The target is the tape measure chaperone from unclassified Demerecviridae.

Target sequence: MAKLNFAALVLDSKTVEFEFPAMEGFTVQITYTTAEKYAALRKECVTTKLDPHTGYPVESIDQEKWNSAFCKQTIAGWKGLTYNHLASMIILDESAIEDMDEEVDYSEEGAEMLLKHSKAFDAWVRERMSDLNNFR

Starting binder sequence: SLLQEKVSRLMSLLAELSDEGQFELMNVLMDMVFLGVYDIEAFRRLLEKAREKGYEELAEAIEELIEEYEREAAS

A model of the two together, with the target as the first chain:
């Protein structure tokens, strides 16, 4: 039997399911990526302008574009999100919701909305992916 | 590592804040973790901002991160 080729075992990314704190049953599929892929994605969201004071180029990030791109790369799905969970993370018009225990299906648009409007969710996702040990 | 512990603490504290400056600090942290970019001027600006707003625990966490990063860089 041939020995394993280390290079063939290297993954560009890995997705792991994590339970969101204090929301039993709500799990999020989070993807860890290489520094190279992270840098490429971030570079796509940077614009360069001349600083009118100094005349030197100044890079700035398009935060909305970066949040969207980061979300699409990093959040692969979720399970068990209810309107009760959602209401504890963002401000909702609860009077429009008939069953607070009804599940909210994953969508890319929904994930972007959660990252944008829930500071707790955004920080948790980033903390999870910041440590490769969480994906072992 | 001790540095990753300091990063994780900072990110957890950011989850509890309602300040829009949270995104800038989070981006600086992510760039440090994934890109190896140490933006000391951004960290110092954010530390001073945290002190001005009375976010004492956040300010302490930023100070500890700076100290740990520089300690590791010196070794």
């Amino acid at each position: 039997m041939a020995k394993l080729n280390f290079a063939a075992l290297v993954l560009d990314s890995k997705t792991v399911e994590f339970e969101f704190p204090a929301m039993e049953g709500f799990t999020v599929q989070i993807t860890y990526t290489t520094a190279e892929k992270y840098a490429a994605l971030r570079k796509e969201c940077v614009t360069t302008k001349l600083d009118p004071h100094t005349g030197y180029p100044v890079e700035s990030i398009d935060q909305e574009k970066w949040n969207s791109a980061f979300c699409k790369q990093t959040i692969a799905g979720w399970k068990g999100l209810t309107y009760n969970h959602l209401a504890s993370m963002i401000i909702l018009d609860e009077s429009a919701i008939e069953d607070m225990d009804e599940e909210v299906d994953y969508s890319e648009e929904g994930a972007e909305m959660l990252l944008k409007h829930s500071k707790a969710f955004d920080a948790w996702v980033r903390e999870r992916m910041s440590d490769l040990n969480n994906f072992r | 590592s001790l540095l990753q512990e300091k990063v994780s603490r900072l990110m957890s504290l950011l989850a509890e804040l309602s300040d829009e400056g949270q995104f800038e600090l989070m981006n600086v942290l992510m760039d440090m973790v994934f890109l190896g970019v140490y933006d000391i001027e951004a960290f110092r600006r954010l530390l001073e901002k945290a002190r001005e707003k009375g976010y004492e625990e956040l300010a302490e966490a930023i100070e500890e991160l700076i100290e740990e990063y520089e300690r590791e860089a010196a070794s």

All structures and effects on binding described here are computed predictions, not measurements.

The starting binder is our template, and the first candidate puts alanine in place of Val33, a helix 2 residue that rests against the target's Ser130. If this edit is made, binding is likely to be poorer. The alanine variant cannot be placed reliably on the target, so we can only infer that valine's branched side chain provides packing that a lone methyl group cannot.

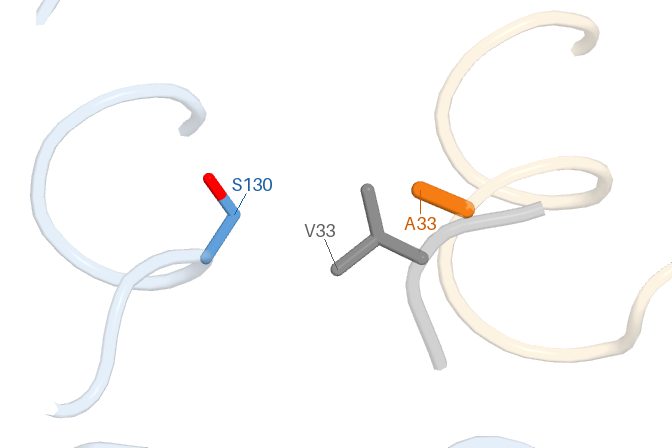
Alanine in place of Val33 near Ser130, with the old side chain gray, the new one orange and the target blue. In every panel, a dashed line is a polar contact in that particular model; the description keeps to bonds found in a majority of the models.

On helix 1, the next candidate has glutamine in place of Met11, which lies across the target's Glu127 and Ser130. Under this edit, predicted affinity goes down, and no dependable model of the complex emerges. Glutamine has about the same reach as methionine, which suggests that nonpolar character matters here even though the neighbours are polar.

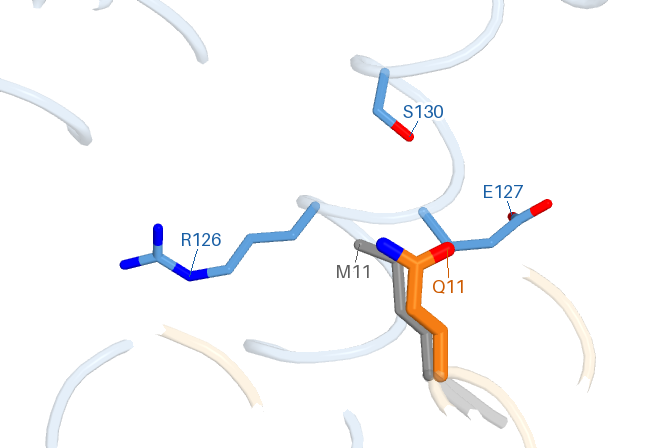
Glutamine in place of Met11, with the target's Arg126, Glu127 and Ser130.

Back on helix 2, alanine goes in place of Leu35, whose side chain meets the target's Tyr38 and Ala39. The predicted verdict is a severely impaired binder. Its position on the target is uncertain, but shortening the leucine probably removes much of the hydrophobic contact with that target helix.

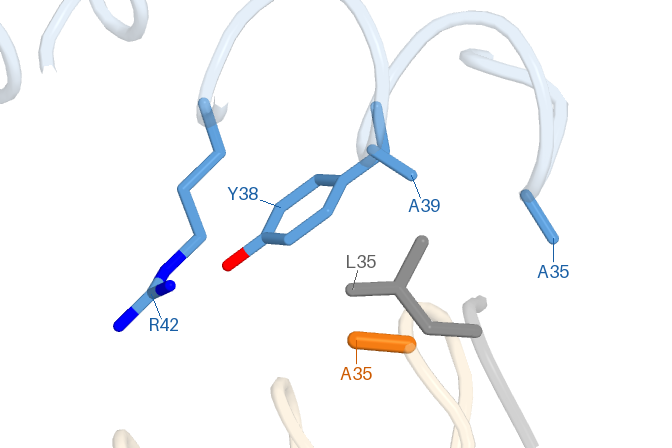
Alanine in place of the binder's Leu35, with the target's Ala35, Tyr38, Ala39 and Arg42.

Another candidate puts arginine in place of Met11, again changing the residue that covers the target's Glu127 and Ser130. With this edit, binding is expected to be poorer. Arginine could in principle pair with the glutamate, but there is no trustworthy structure to show it doing so. As with glutamine, a polar end seems a poor substitute for methionine's greasy one.

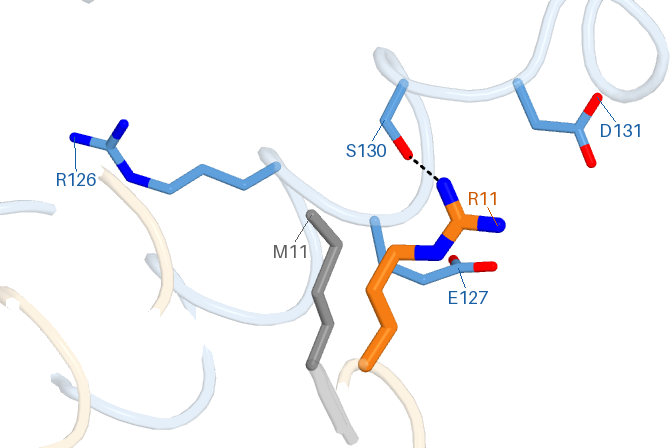
Arginine in place of Met11, with the target's Arg126, Glu127, Ser130 and Asp131.

Next comes phenylalanine in place of Met30, which reaches from helix 2 in among the target's Tyr38, Phe70, Arg126 and Met129. Under this edit, computed affinity drops, and the binding geometry is left unresolved. Both side chains are hydrophobic, so I suspect shape: a flexible methionine can bend into a space that a rigid ring fits badly.

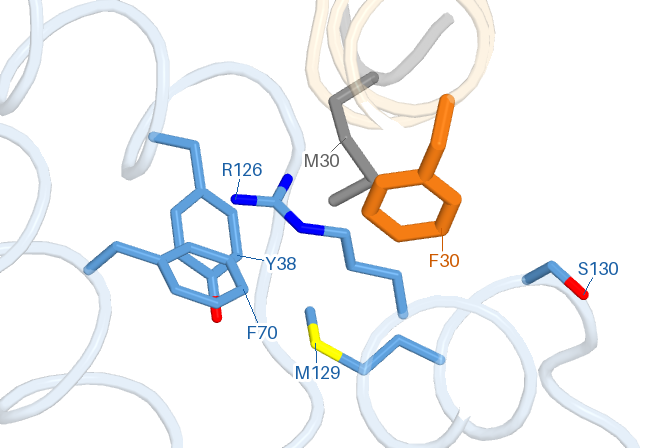
Phenylalanine in place of Met30, with the target's Tyr38, Phe70, Arg126, Met129 and Ser130.

One helical turn earlier, methionine goes in place of Asn27, which hydrogen-bonds to the target's Gln63 and Trp66. The predicted verdict is an improved binder, and this candidate becomes the template. Met27 gives up those hydrogen bonds and lies against Trp66. The binder's Phe23 now reaches the target's Ile61 and Trp66, and its Ala15 meets the target's Ala123, although binder residues Gln22, Met26 and Phe34 lose some packing. The surface around Trp66 apparently prefers a hydrophobic partner to a small amide.

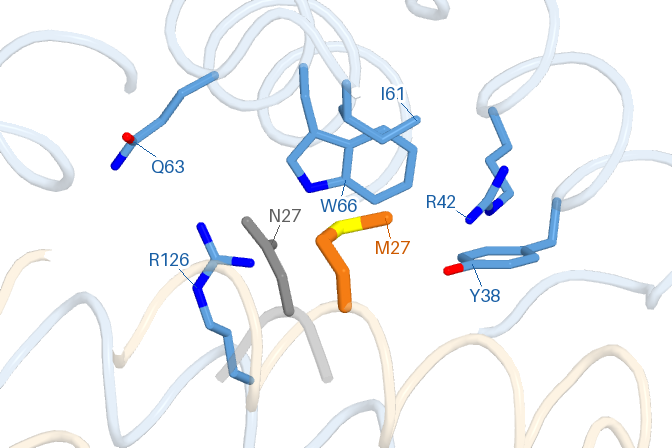
Methionine in place of Asn27, with target residues including Ile61, Gln63 and Trp66.

With Met27 carried forward, the next edit is arginine in place of Ser12, a helix 1 residue that only grazes the target's Glu127. If it is made, binding is likely to be better, so Arg12 joins the template. The arginine itself still hardly reaches Glu127 in this model. Elsewhere, the binder's Met11 meets the target's Arg126, its Leu17 backbone hydrogen-bonds to the target's Lys119, and its Gln22 to the target's Asp122, while Ala15 leaves Ala123. Attraction to the nearby glutamate may contribute, as may this resettling.

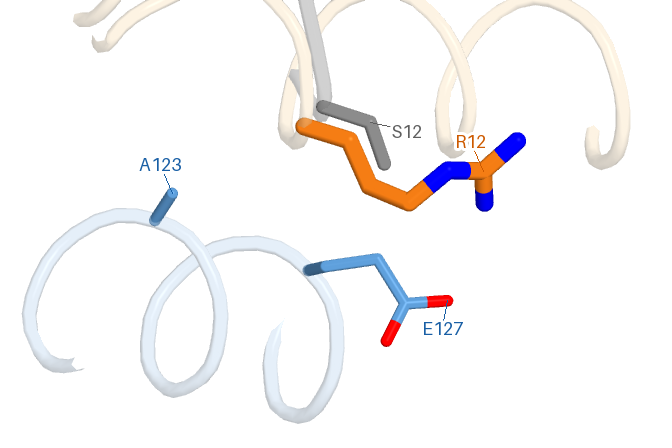
Arginine in place of Ser12, with the target's Ala123 and Glu127.

Now take glutamine in place of Met26, which in this template extends from helix 2 to the target's Trp66 and Arg126. Under this edit, predicted affinity holds about steady, and the template keeps methionine. Gln26 stays against Arg126 and hydrogen-bonds to it, but no longer leans on Trp66. The binder's Met11, Ala15 and Gln22 also lose contacts, so the gains and losses may roughly cancel.

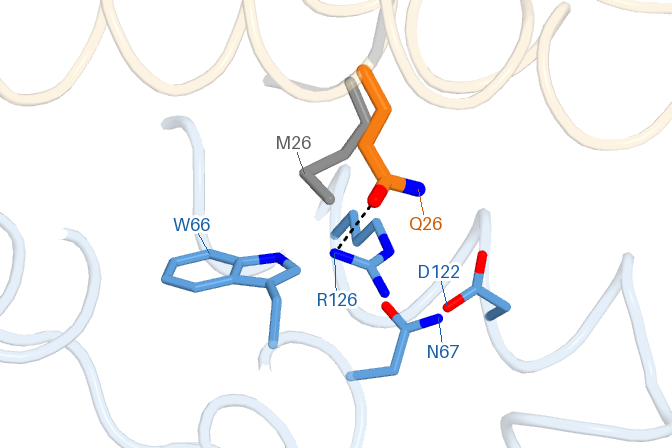
Glutamine in place of Met26, with the target's Trp66, Asn67, Asp122 and Arg126.

Next door, a candidate has tryptophan in place of Met27, the residue lying on the target's Trp66. The computed verdict is a greatly impaired binder. Trp27 contacts the target's Ile61 instead. The binder's Met26 and Phe34 gain some packing, but its Gln4, Met11 and Ala15 all lose contacts along helix 1. The indole is probably too bulky for the space methionine fills and disturbs the seating of the binder.

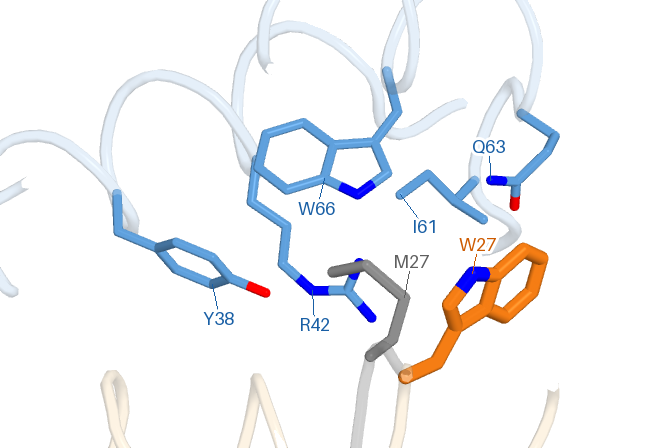
Tryptophan in place of Met27, with the target's Tyr38, Arg42, Ile61, Gln63 and Trp66.

On helix 1, threonine goes in place of Leu14, which makes only glancing contact with the target's Arg126. With this edit, binding is expected to be much better, and Thr14 enters the template alongside Arg12 and Met27. The threonine merely brushes the target's Ala123. The binder's Gln22 moves its hydrogen bond from the target's Asp122 to the backbone of Lys119 and settles against that residue. Its Gln4 switches from the backbone to the side chain of the target's Ser130, and Met11 leaves Arg126. A smaller residue may let the helices sit more comfortably, but these contacts do not explain so large a gain.

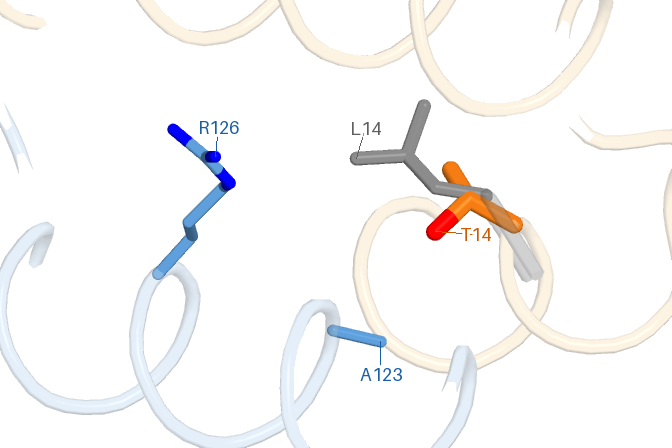
Threonine in place of Leu14, with the target's Ala123 and Arg126.

The following candidate has glycine in place of Asp31, a helix 2 residue that hydrogen-bonds to the target's Tyr38 and lies against its Arg42 in a salt bridge. Under this edit, modelled affinity falls steeply, and no reliable bound arrangement is found. Glycine has no side chain to make those interactions and also tends to loosen a helix, so both effects could be at work.

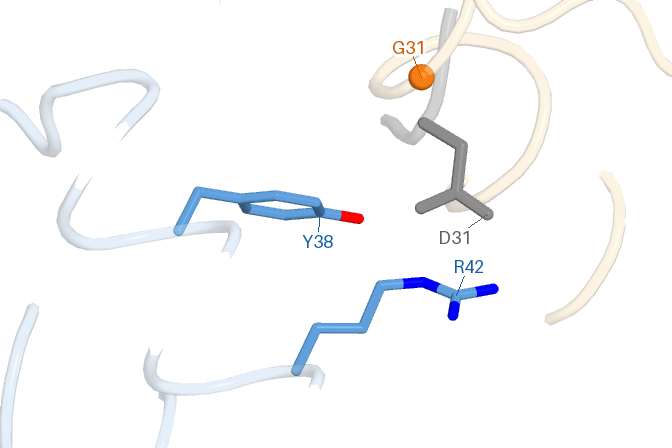
Glycine in place of Asp31, laid onto the template's pose, with the target's Tyr38 and Arg42.

Then we have arginine in place of Met26, which now rests on the target's Ala123 and Arg126. The predicted verdict is a heavily impaired binder. Arg26 forms a salt bridge with the target's Asp122, but also presses its positive charge close to Arg126. The binder's Arg12 loses the salt bridge it makes with the target's Glu127 in this template, and the hydrogen bonds from Gln4 and Gln22 go too. Repulsion and the wider disruption probably outweigh the new ion pair.

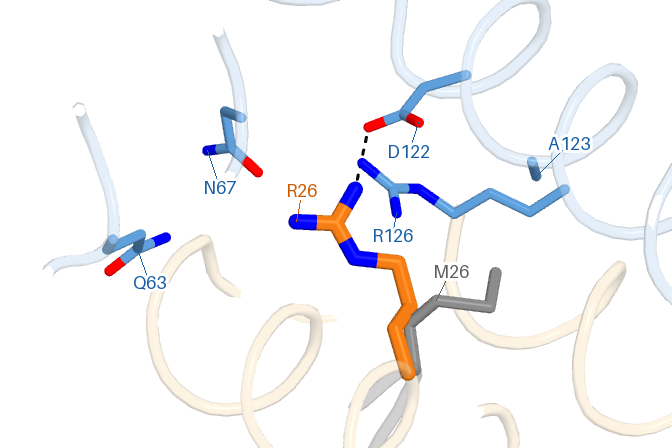
Arginine in place of Met26, with the target's Gln63, Asn67, Asp122, Ala123 and Arg126.

At the same site, beside the target's Ala123 and Arg126, another candidate puts tyrosine in place of Met26. If this edit is made, binding is likely to be poorer. Tyr26 lies against the target's Trp66 and Arg126 and hydrogen-bonds to both. However, the binder's Gln4 and Met11 lose their hold on the target's Ser130, and its Gln22 comes off the target's Asp122. Since glutamine is tolerated here and arginine is not, the site seems to suit a slender, uncharged side chain.

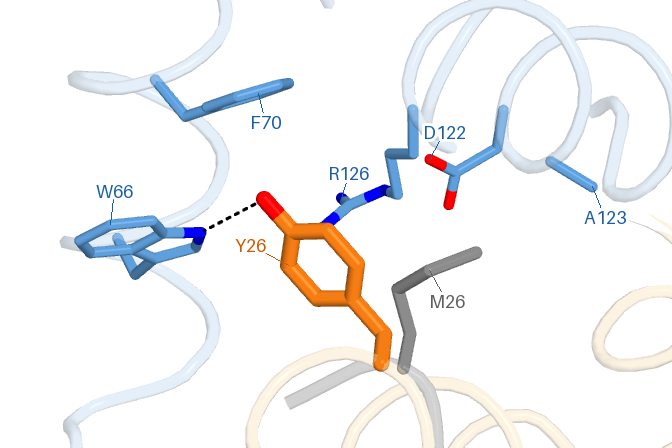
Tyrosine in place of Met26, with the target's Trp66, Phe70, Asp122, Ala123 and Arg126.

Further along helix 2, asparagine goes in place of Val33, which still sits against the target's Ser130. Under this edit, predicted affinity goes down sharply. Asn33 only skims the target's Ala35 and Ser130. The binder's Gln4 loses its hydrogen bond, and its Gln22 and Met30 part from the target's Asp122 and Met129, respectively. Taken with the alanine result, this suggests a need for nonpolar bulk at this position.

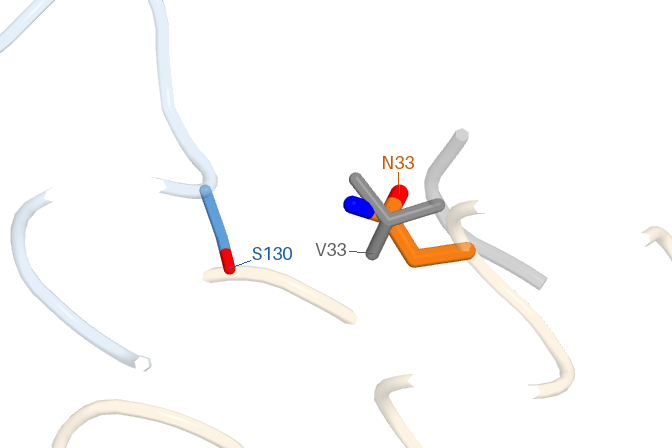
Asparagine in place of Val33, beside the target's Ser130.

On helix 1, a candidate has threonine in place of Ser8, which touches and hydrogen-bonds to the target's Glu127. The computed verdict is an impaired binder. Thr8 keeps the contact but loses the hydrogen bond, and the binder's Arg12 ends up near the like charge of the target's Arg128. The added methyl group may keep the hydroxyl from turning toward the carboxylate.

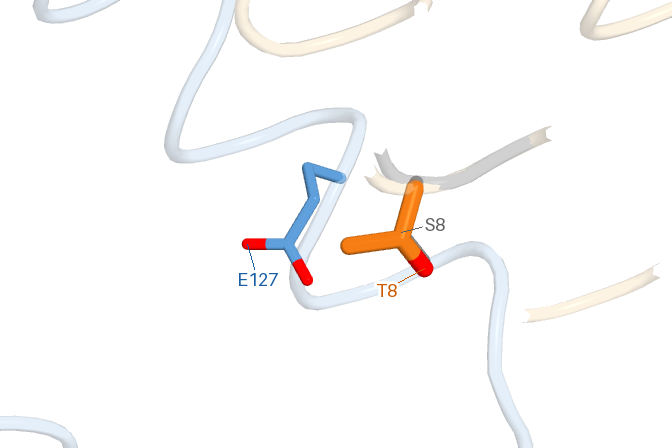
Threonine in place of Ser8, beside the target's Glu127.

Near the start of helix 2, asparagine goes in place of Gln22, which lies against the target's Lys119 and Asp122 and hydrogen-bonds to the Lys119 backbone. With this edit, binding is expected to be poorer. Asn22 is left with only a marginal contact to the target's Arg126. The binder's Gln4 and Ser8 also lose their hydrogen bonds, and its Ala15 comes away from Lys119. The same amide on a chain one carbon shorter probably cannot span the gap.

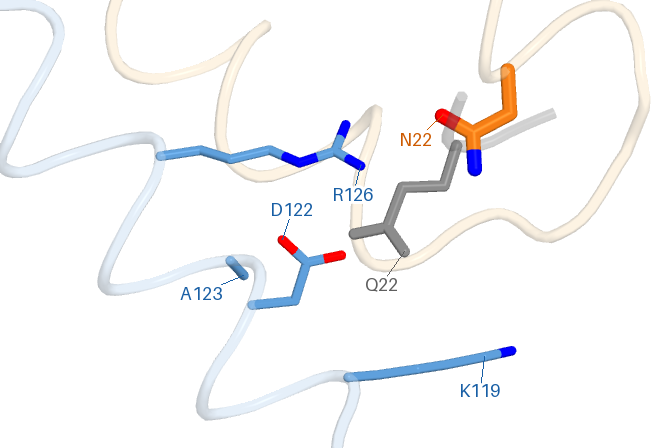
Asparagine in place of Gln22, with the target's Lys119, Asp122, Ala123 and Arg126.

The best design overall carries arginine in place of Ser12, threonine in place of Leu14 and methionine in place of Asn27, and is predicted to bind far better than the starting binder.

Final binder sequence: SLLQEKVSRLMRLTAELSDEGQFELMMVLMDMVFLGVYDIEAFRRLLEKAREKGYEELAEAIEELIEEYEREAAS

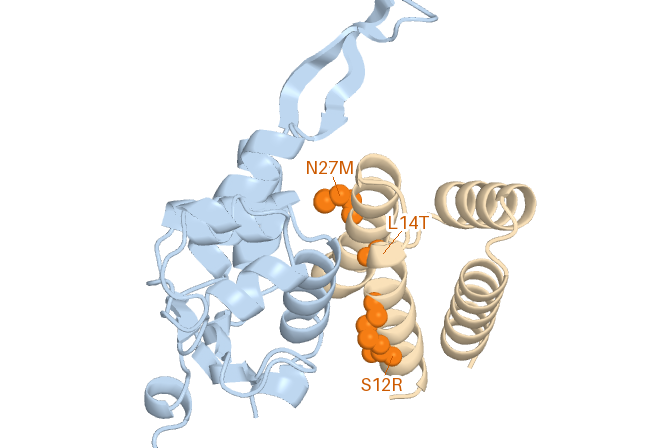
The whole final complex, with the target pale blue, the binder pale orange and the side chains that differ from the start as orange spheres.

Against this target, the predictions favor a closely fitted hydrophobic face on binder helix 2. Phe23 and a flexible Met27 cover the target's Trp66, Met30 fits among its Tyr38, Phe70 and Met129, and Val33, Phe34 and Leu35 extend the packing over its Ser130, Tyr38 and Ala39. Binder position 26, beside the target's Arg126, does best with something slim and neutral, such as methionine or glutamine.

Around that face, they favor polar groups with suitable charge and reach: Asp31 for the target's Arg42 and Tyr38, Gln22 for its Lys119 backbone, Ser8 and Arg12 for its Glu127, and Gln4, itself unvaried, for its Ser130. Threonine is preferred to leucine at binder position 14, despite little direct contact. The things to avoid in the binder are aromatic rings at 26, 27 and 30, positive charge at 26, polar replacements at 11 and 33, branching at 8, and shorter side chains at 22, 31, 33 and 35. A new hydrogen bond or salt bridge appears to offer little when it comes at the cost of contacts elsewhere in the interface.